Interviewer: What is the starting design, and how does it sit on its target, a bacterial CarD family transcriptional regulator?

The target sequence is: MFNIGDVAVYPAHGVGVIEAVENKVIGGEERTFYVMRILENNMTVLVPKDSAERVGLRQVISREEAQEVYRILSEKEVSINHQTWNRRYREYMEKIKSGSIFEVARVYRDLHLVRQSKPLSYGERKLFDTARSLLVRELSLAEGLKEEEVEEKIRKALS

The starting minibinder, 63 residues long, is: MKYREIERTKDYITYLAEPYIEGGFAFFNFLRVSKDGKKRKLLLVEEKEKKKMSDETLLRIIN

Predicted structure:
């Protein structure tokens, strides 16, 4: 359950703020919506309260969970699957959509490793940038650090 | 993600995206974009609820 002013995380779109809780009577039935603003792009998302848990709306991770994110980013012996780009793209997108910051970290780590061998394609770069934005924004809030500080911590974990 | 235009006014365009499946539940995304592209609003509706409501009703919800 979320209240106005609460920070929440929406899968694939990242961190936002609950700006309102609106009750609407539709077809004789009262329906409640969270009105959430996504910080990254200022998009407004209306989330039916009854569906919030099913769609993966959640709280910002803890400091302990943030440490696990950095541990995942620092893994160096990772097996990259030699699937076609279309299969890898779908796999990465599903991980980002899962709502798990840990899966987002794995996508970012994997693409960082791919980038060491060759330039990322347009699609890979978009996924890379999306994953980075999701990580930086949520870790910043979880740790109470500036985004620039988080970016440096991520860089160190990947090095 | 593919979108189908379902409403166009002087101020915005509203799209319906292909169903999004999560945990065995299907969700429809209604995306409203201002004409300058700077304001975007997204509404999620479960498939079972979508079946109960007209597009006009759903458009009122996203307003």
């Amino acid at each position: 359950m979320f209240n106005i002013g609460d920070v929440a995380v929406y899968p694939a779109h990242g961190v936002g703020v609950i700006e309102a809780v609106e009750n609407k009577v539709i077809g004789g039935e009262e329906r409640t919506f969270y009105v959430m603003r996504i910080l990254e792009n200022n998009m407004t998302v209306l989330v039916p309260k009854d569906s919030a848990e099913r769609v993966g709306l959640r709280q910002v991770i803890s400091r302990e969970e943030a440490q696990e994110v950095y541990r995942i980013l620092s893994e160096k012996e990772v097996s990259i699957n030699h699937q076609t780009w279309n299969r890898r793209y779908r796999e990465y997108m599903e991980k980002i959509k899962s709502g798990s910051i840990f899966e987002v970290a794995r996508v970012y780590r994997d693409l960082h490793l791919v980038r060491q061998s060759k330039p990322l394609s347009y699609g890979e770069r978009k996924l890379f940038d999306t994953a980075r934005s999701l990580l930086v924004r949520e870790l910043s809030l979880a740790e109470g650090l500036k985004e620039e500080e988080v970016e440096e911590k991520i860089r160190k974990a990947l090095s | 993600m593919k979108y189908r235009e379902i409403e166009r006014t002087k101020d915005y365009i509203t799209y319906l995206a292909e169903p999004y499946i999560e945990g065995g539940f299907a969700f429809f995304n209604f995306l409203r974009v201002s004409k300058d592209g700077k304001k975007r609003k997204l509404l999620l509706v479960e498939e079972k609820e979508k079946k109960k409501m007209s597009d006009e009703t759903l458009l009122r919800i996203i307003n």

Designer: It has no reliable placement on the target, so I can't assign it any contacts. Every structure and binding outcome here comes from computation rather than experiment.

Interviewer: The first step is Y20L, in the binder's third strand. What happens?

Designer: Computed binding holds about level, and the start remains the current lead. Leucine gives up the aromatic ring and hydroxyl, and neither version settles onto the target.

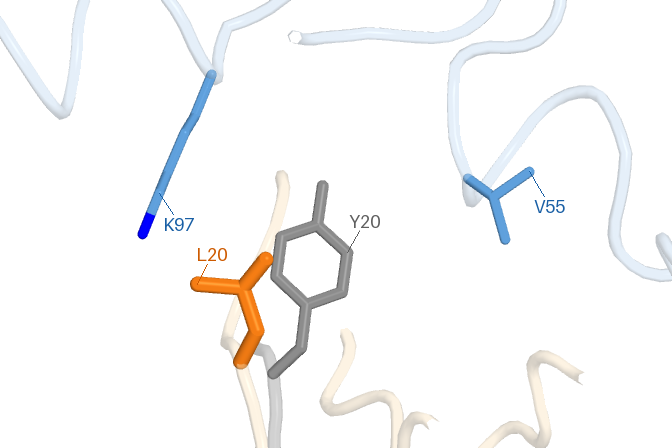
Binder mutation Y20L, with the old side chain gray, the new one orange, and target residues V55 and K97 blue. Throughout, dashed lines are the polar contacts of just the one model drawn; only those that persist from model to model count as bonds in the text.

Interviewer: What about E46D, in the binder's fifth strand?

Designer: Computed binding goes down. Aspartate keeps the charge but is shorter and less suited to strands. Either could matter, though there is no dependable pose to check.

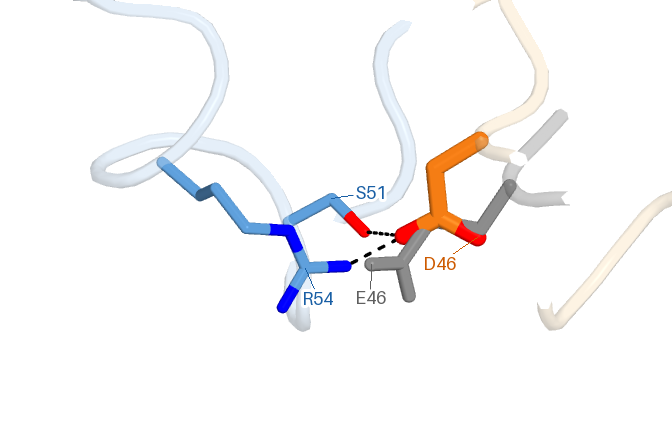
Binder mutation E46D with target S51 and R54.

Interviewer: And I61Q, in its second helix?

Designer: That lowers computed binding. A branched hydrophobic side chain becomes a polar amide, perhaps costing some packing, but the placement stays uncertain.

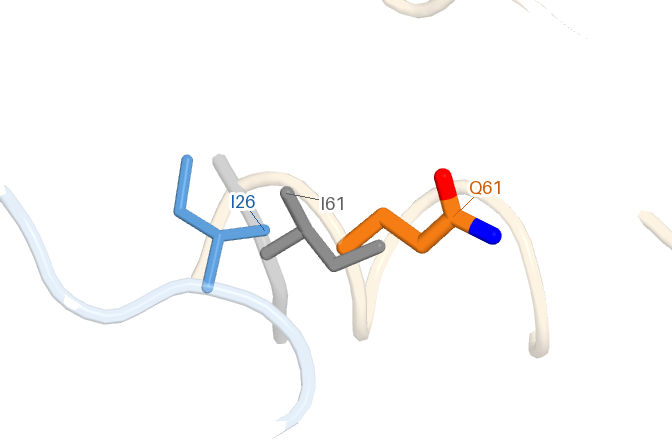
Binder mutation I61Q with target I26, the old binder overlaid on the new pose.

Interviewer: How does L43D fare, in the fifth strand?

Designer: Computed binding drops. Neither version docks convincingly, so I can only infer that a small, charged side chain is a poor substitute for leucine's nonpolar bulk.

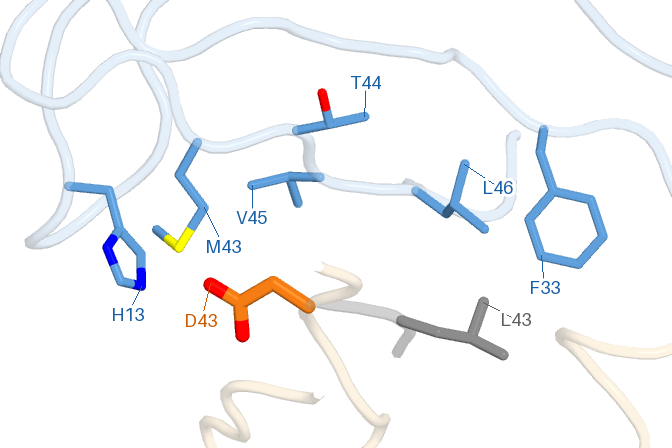
Binder mutation L43D with target H13, F33, M43, T44, V45 and L46.

Interviewer: What does F27L do, in the binder's fourth strand?

Designer: It leaves computed binding about unchanged and isn't kept. The position loses its ring but stays hydrophobic, and the pose remains unresolved.

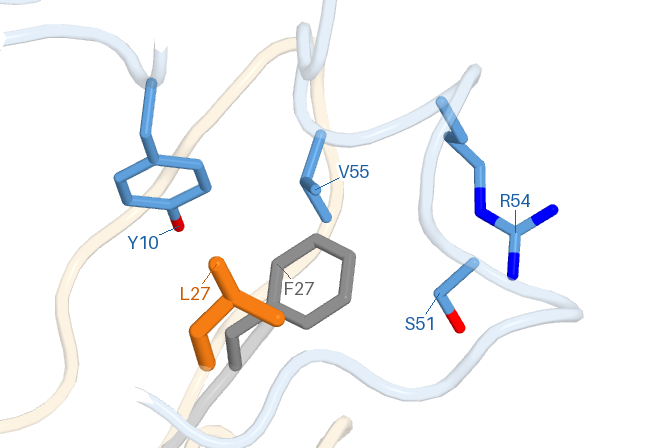
Binder mutation F27L with target Y10, S51, R54 and V55.

Interviewer: And R40F, in the fifth strand?

Designer: Down goes computed binding. A flexible, positive side chain becomes an aromatic one, with no trustworthy contacts to explain the loss.

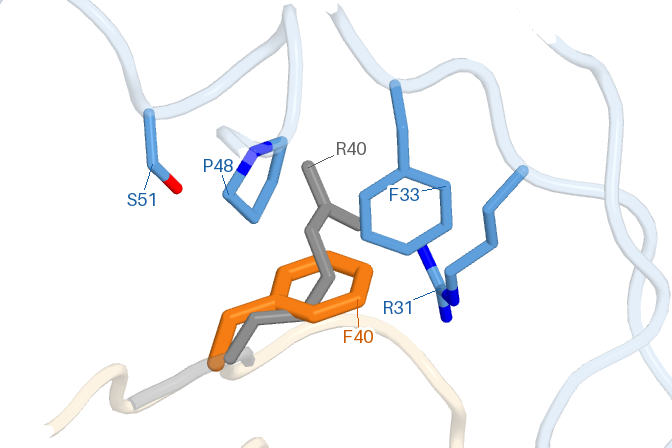
Binder mutation R40F with target R31, F33, P48 and S51, the old binder overlaid on the new pose.

Interviewer: What comes of M53Q, in a binder loop?

Designer: Computed binding falls. Glutamine is similar in length but polar, so hydrophobicity may matter here, although neither design has a clear placement.

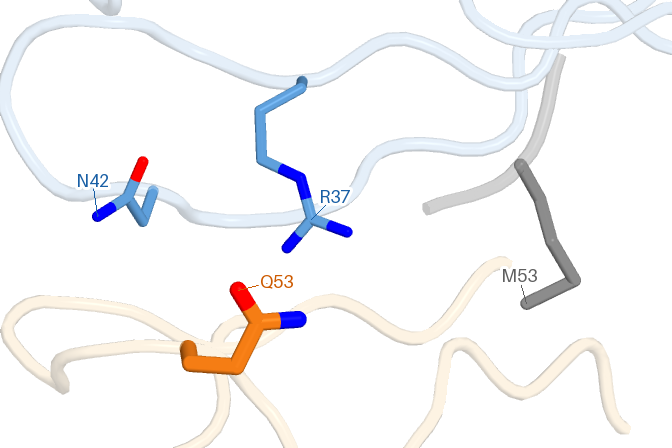
Binder mutation M53Q with target R37 and N42, the old binder overlaid on the new pose.

Interviewer: Back at binder position 46, what about E46P?

Designer: It sends computed binding down. Proline removes both the charge and the backbone NH. With no settled pose this is inference, but aspartate and proline both lack glutamate's reach and tend to disturb strands.

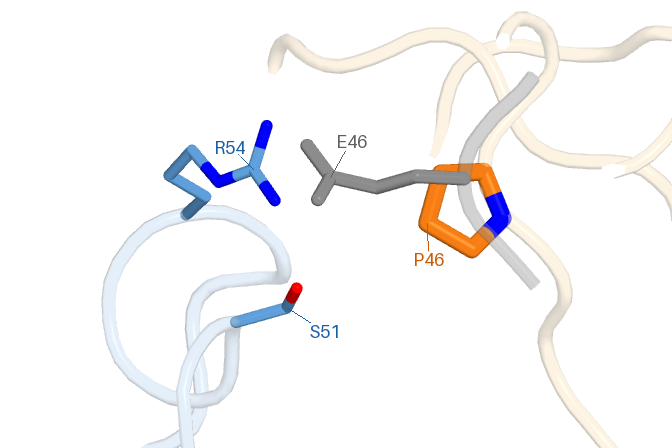
Binder mutation E46P with target S51 and R54.

Interviewer: How about L44M, on the same strand?

Designer: Computed binding hardly moves, so leucine stays. Methionine is flexible, hydrophobic and similar in size, and the docking is still undefined.

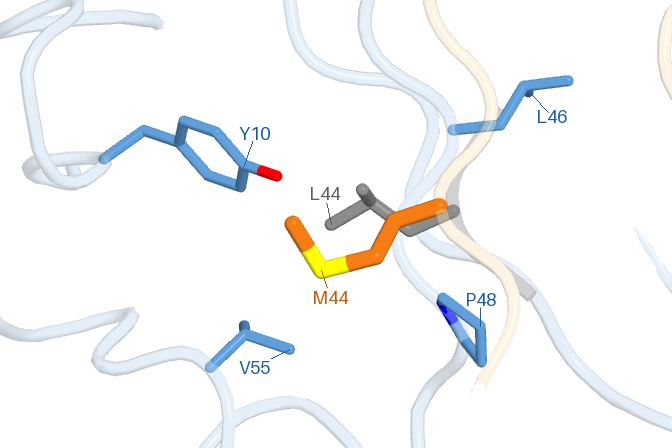
Binder mutation L44M with target Y10, L46, P48 and V55.

Interviewer: And L44W?

Designer: Computed binding goes down, leaving the start as the current lead. Tryptophan may be too bulky where methionine is tolerated, but no reliable pose confirms that.

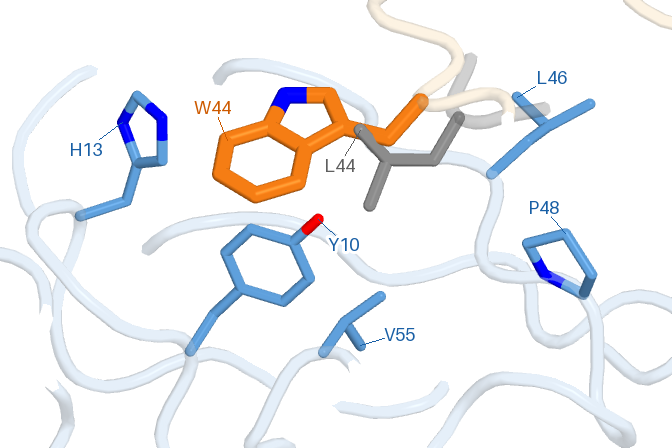
Binder mutation L44W with target Y10, H13, L46, P48 and V55.

Interviewer: What happens with K41T, also in the fifth strand?

Designer: Computed binding goes up sharply, and this becomes the current lead. The binder now has a definite pose, with its T41 resting against target T44 and L46. Binder R40 and L44 make backbone hydrogen bonds to those same residues, respectively, pairing strand with strand. Threonine branches close to the backbone and favors strands, so it plausibly supports this pairing better than a long, charged lysine.

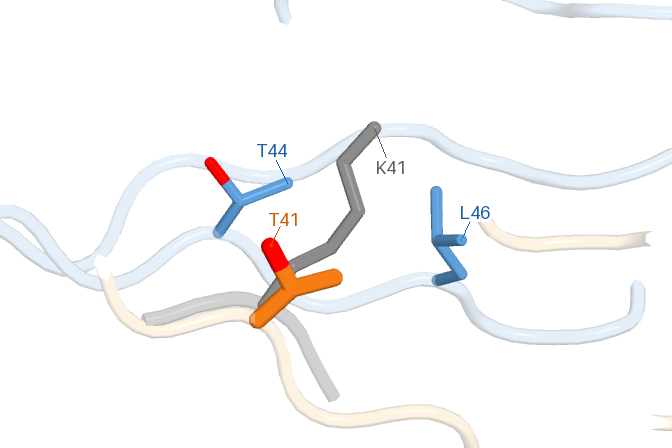
Binder mutation K41T with target T44 and L46.

Interviewer: With K41T carried forward, what does L44F do?

Designer: Computed binding goes down steeply. Binder L44 nestles against target P48 and V55 while its backbone bonds to target L46. With phenylalanine, the defined pose is lost. Taken with tryptophan and methionine, this suggests room for a moderate hydrophobic side chain but not a rigid aromatic ring.

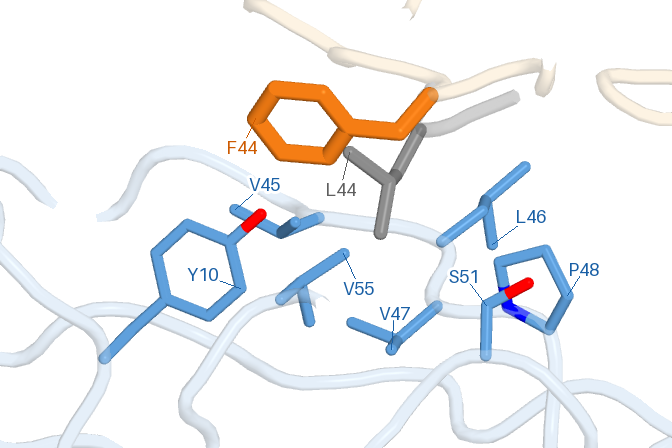
Binder mutation L44F with target Y10, V45, L46, V47, P48, S51 and V55.

Interviewer: And F27K, in the fourth strand?

Designer: There is a large fall in computed binding. Binder F27 lies against target R54 and V55, whereas the lysine version finds no reliable placement. Trading that packing for a positive charge near an arginine is a likely cause.

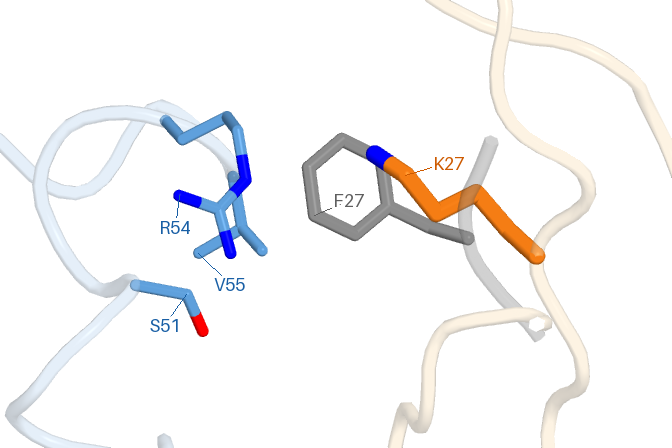
Binder mutation F27K with target S51, R54 and V55.

Interviewer: How does R40T turn out?

Designer: Computed binding goes down, so arginine stays. Threonine keeps both the packing against target M43 and the backbone bond to target T44, and binder E46 even gains contact with target S51. The contacts don't explain this loss.

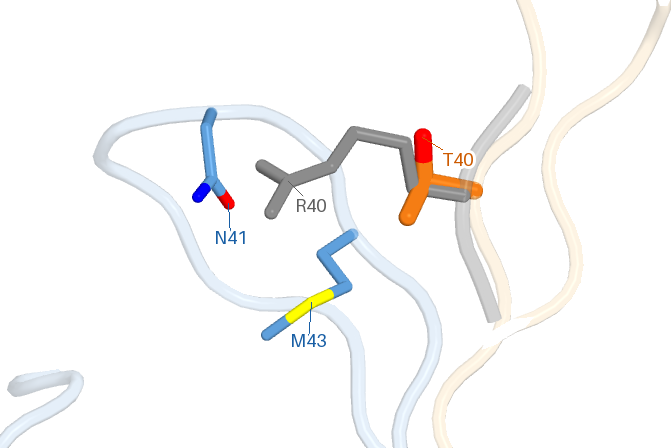
Binder mutation R40T with target N41 and M43.

Interviewer: What about R32E, in the binder's fourth strand?

Designer: Computed binding goes up, and R32E joins K41T in the current lead. Neither arginine nor glutamate here touches the target consistently, but the pose shifts. Binder E22 gains a salt bridge to target K97, and binder F25 settles against target S51 and V55. Meanwhile binder F27 leaves target R54 and V55, and binder T41 loses contact with target L46. The effect seems indirect, perhaps because a more negative binder suits a site bordered by positive residues.

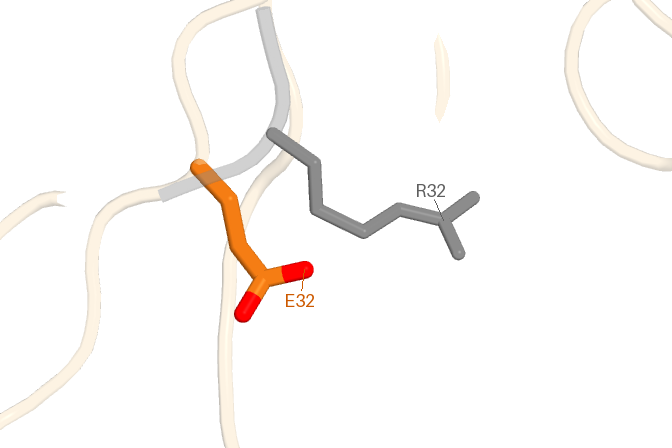
Binder mutation R32E, the old binder overlaid on the new pose, with no target residue near enough to draw.

Interviewer: What does F27K do on this background?

Designer: It drives computed binding far down. Binder F27 now only grazes target Y10, but lysine puts its positive charge near target R54, and the pose moves. The binder loses the E22 salt bridge and the F25 packing against target S51 and V55. Its L44 and V45 gain contact with target P48 and I26, respectively, and its E46 gains a backbone hydrogen bond to target R31, without making up the loss. Charge repulsion would fit both lysine results and the earlier tolerance of leucine.

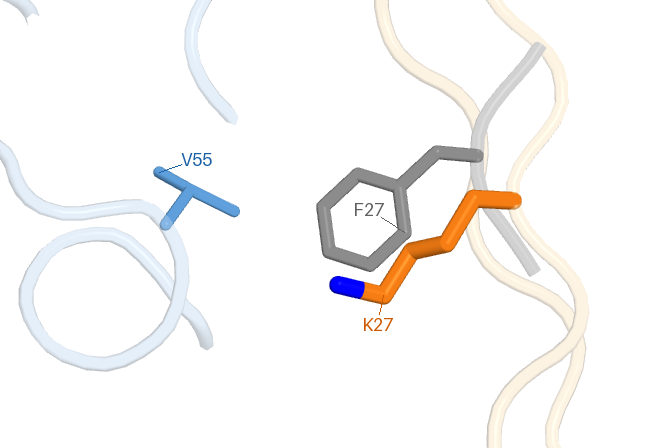
Binder mutation F27K with target V55, the old binder overlaid on the new pose.

Interviewer: Which design comes out best overall?

Designer: The one carrying K41T and R32E. Its computed binding is far above the start's, and its interface is predicted with confidence.

Its sequence is: MKYREIERTKDYITYLAEPYIEGGFAFFNFLEVSKDGKKRTLLLVEEKEKKKMSDETLLRIIN

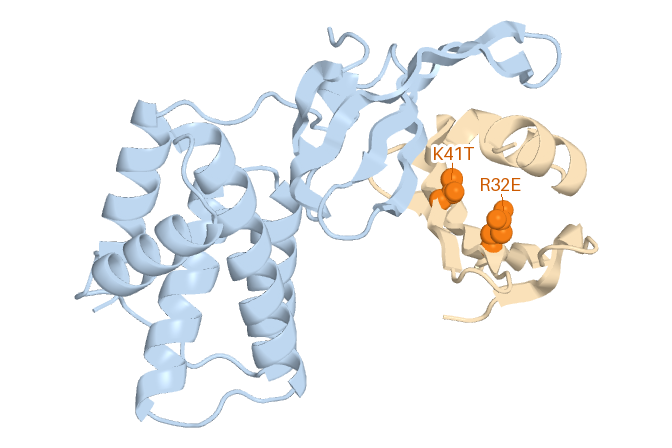
The final complex, with the target pale blue, the binder pale orange, and the side chains changed by K41T and R32E as orange spheres.

Interviewer: So what does this target want from a binder?

Designer: The predictions favor a strand that pairs with the target's own. Binder R40, L42 and L44 supply backbone hydrogen bonds to target T44 and L46, and threonine is preferred over lysine at binder position 41. Hydrophobic side chains line the pairing: binder L42 meets target M43 and V45, binder L43 and V45 meet target F33, and binder L44 meets target Y10 and V55. Further out, binder F25 covers target S51, R54 and V55, binder M53 and I61 lean on target I26, and binder R60 bonds to the backbone of target V25.

Around that core, the modelled interface matches acids to the target's positive residues, with binder E22, E46 and E49 bridging to target K97, R54 and R31, respectively. Of those three, only position 46 is probed by mutation. Glutamate is also favored at binder position 32, apparently indirectly.

Interviewer: And what should a binder avoid?

Designer: The predictions disfavor aromatic bulk at its position 44, lysine at 27, and polar replacements at 43, 53 and 61. They also favor keeping arginine at 40 and glutamate at 46. The results at 43, 46, 53 and 61 come from designs without a settled pose, so their structural explanation is less certain. The largest predicted losses come from putting a ring into the paired strand at 44 and a positive charge near target R54.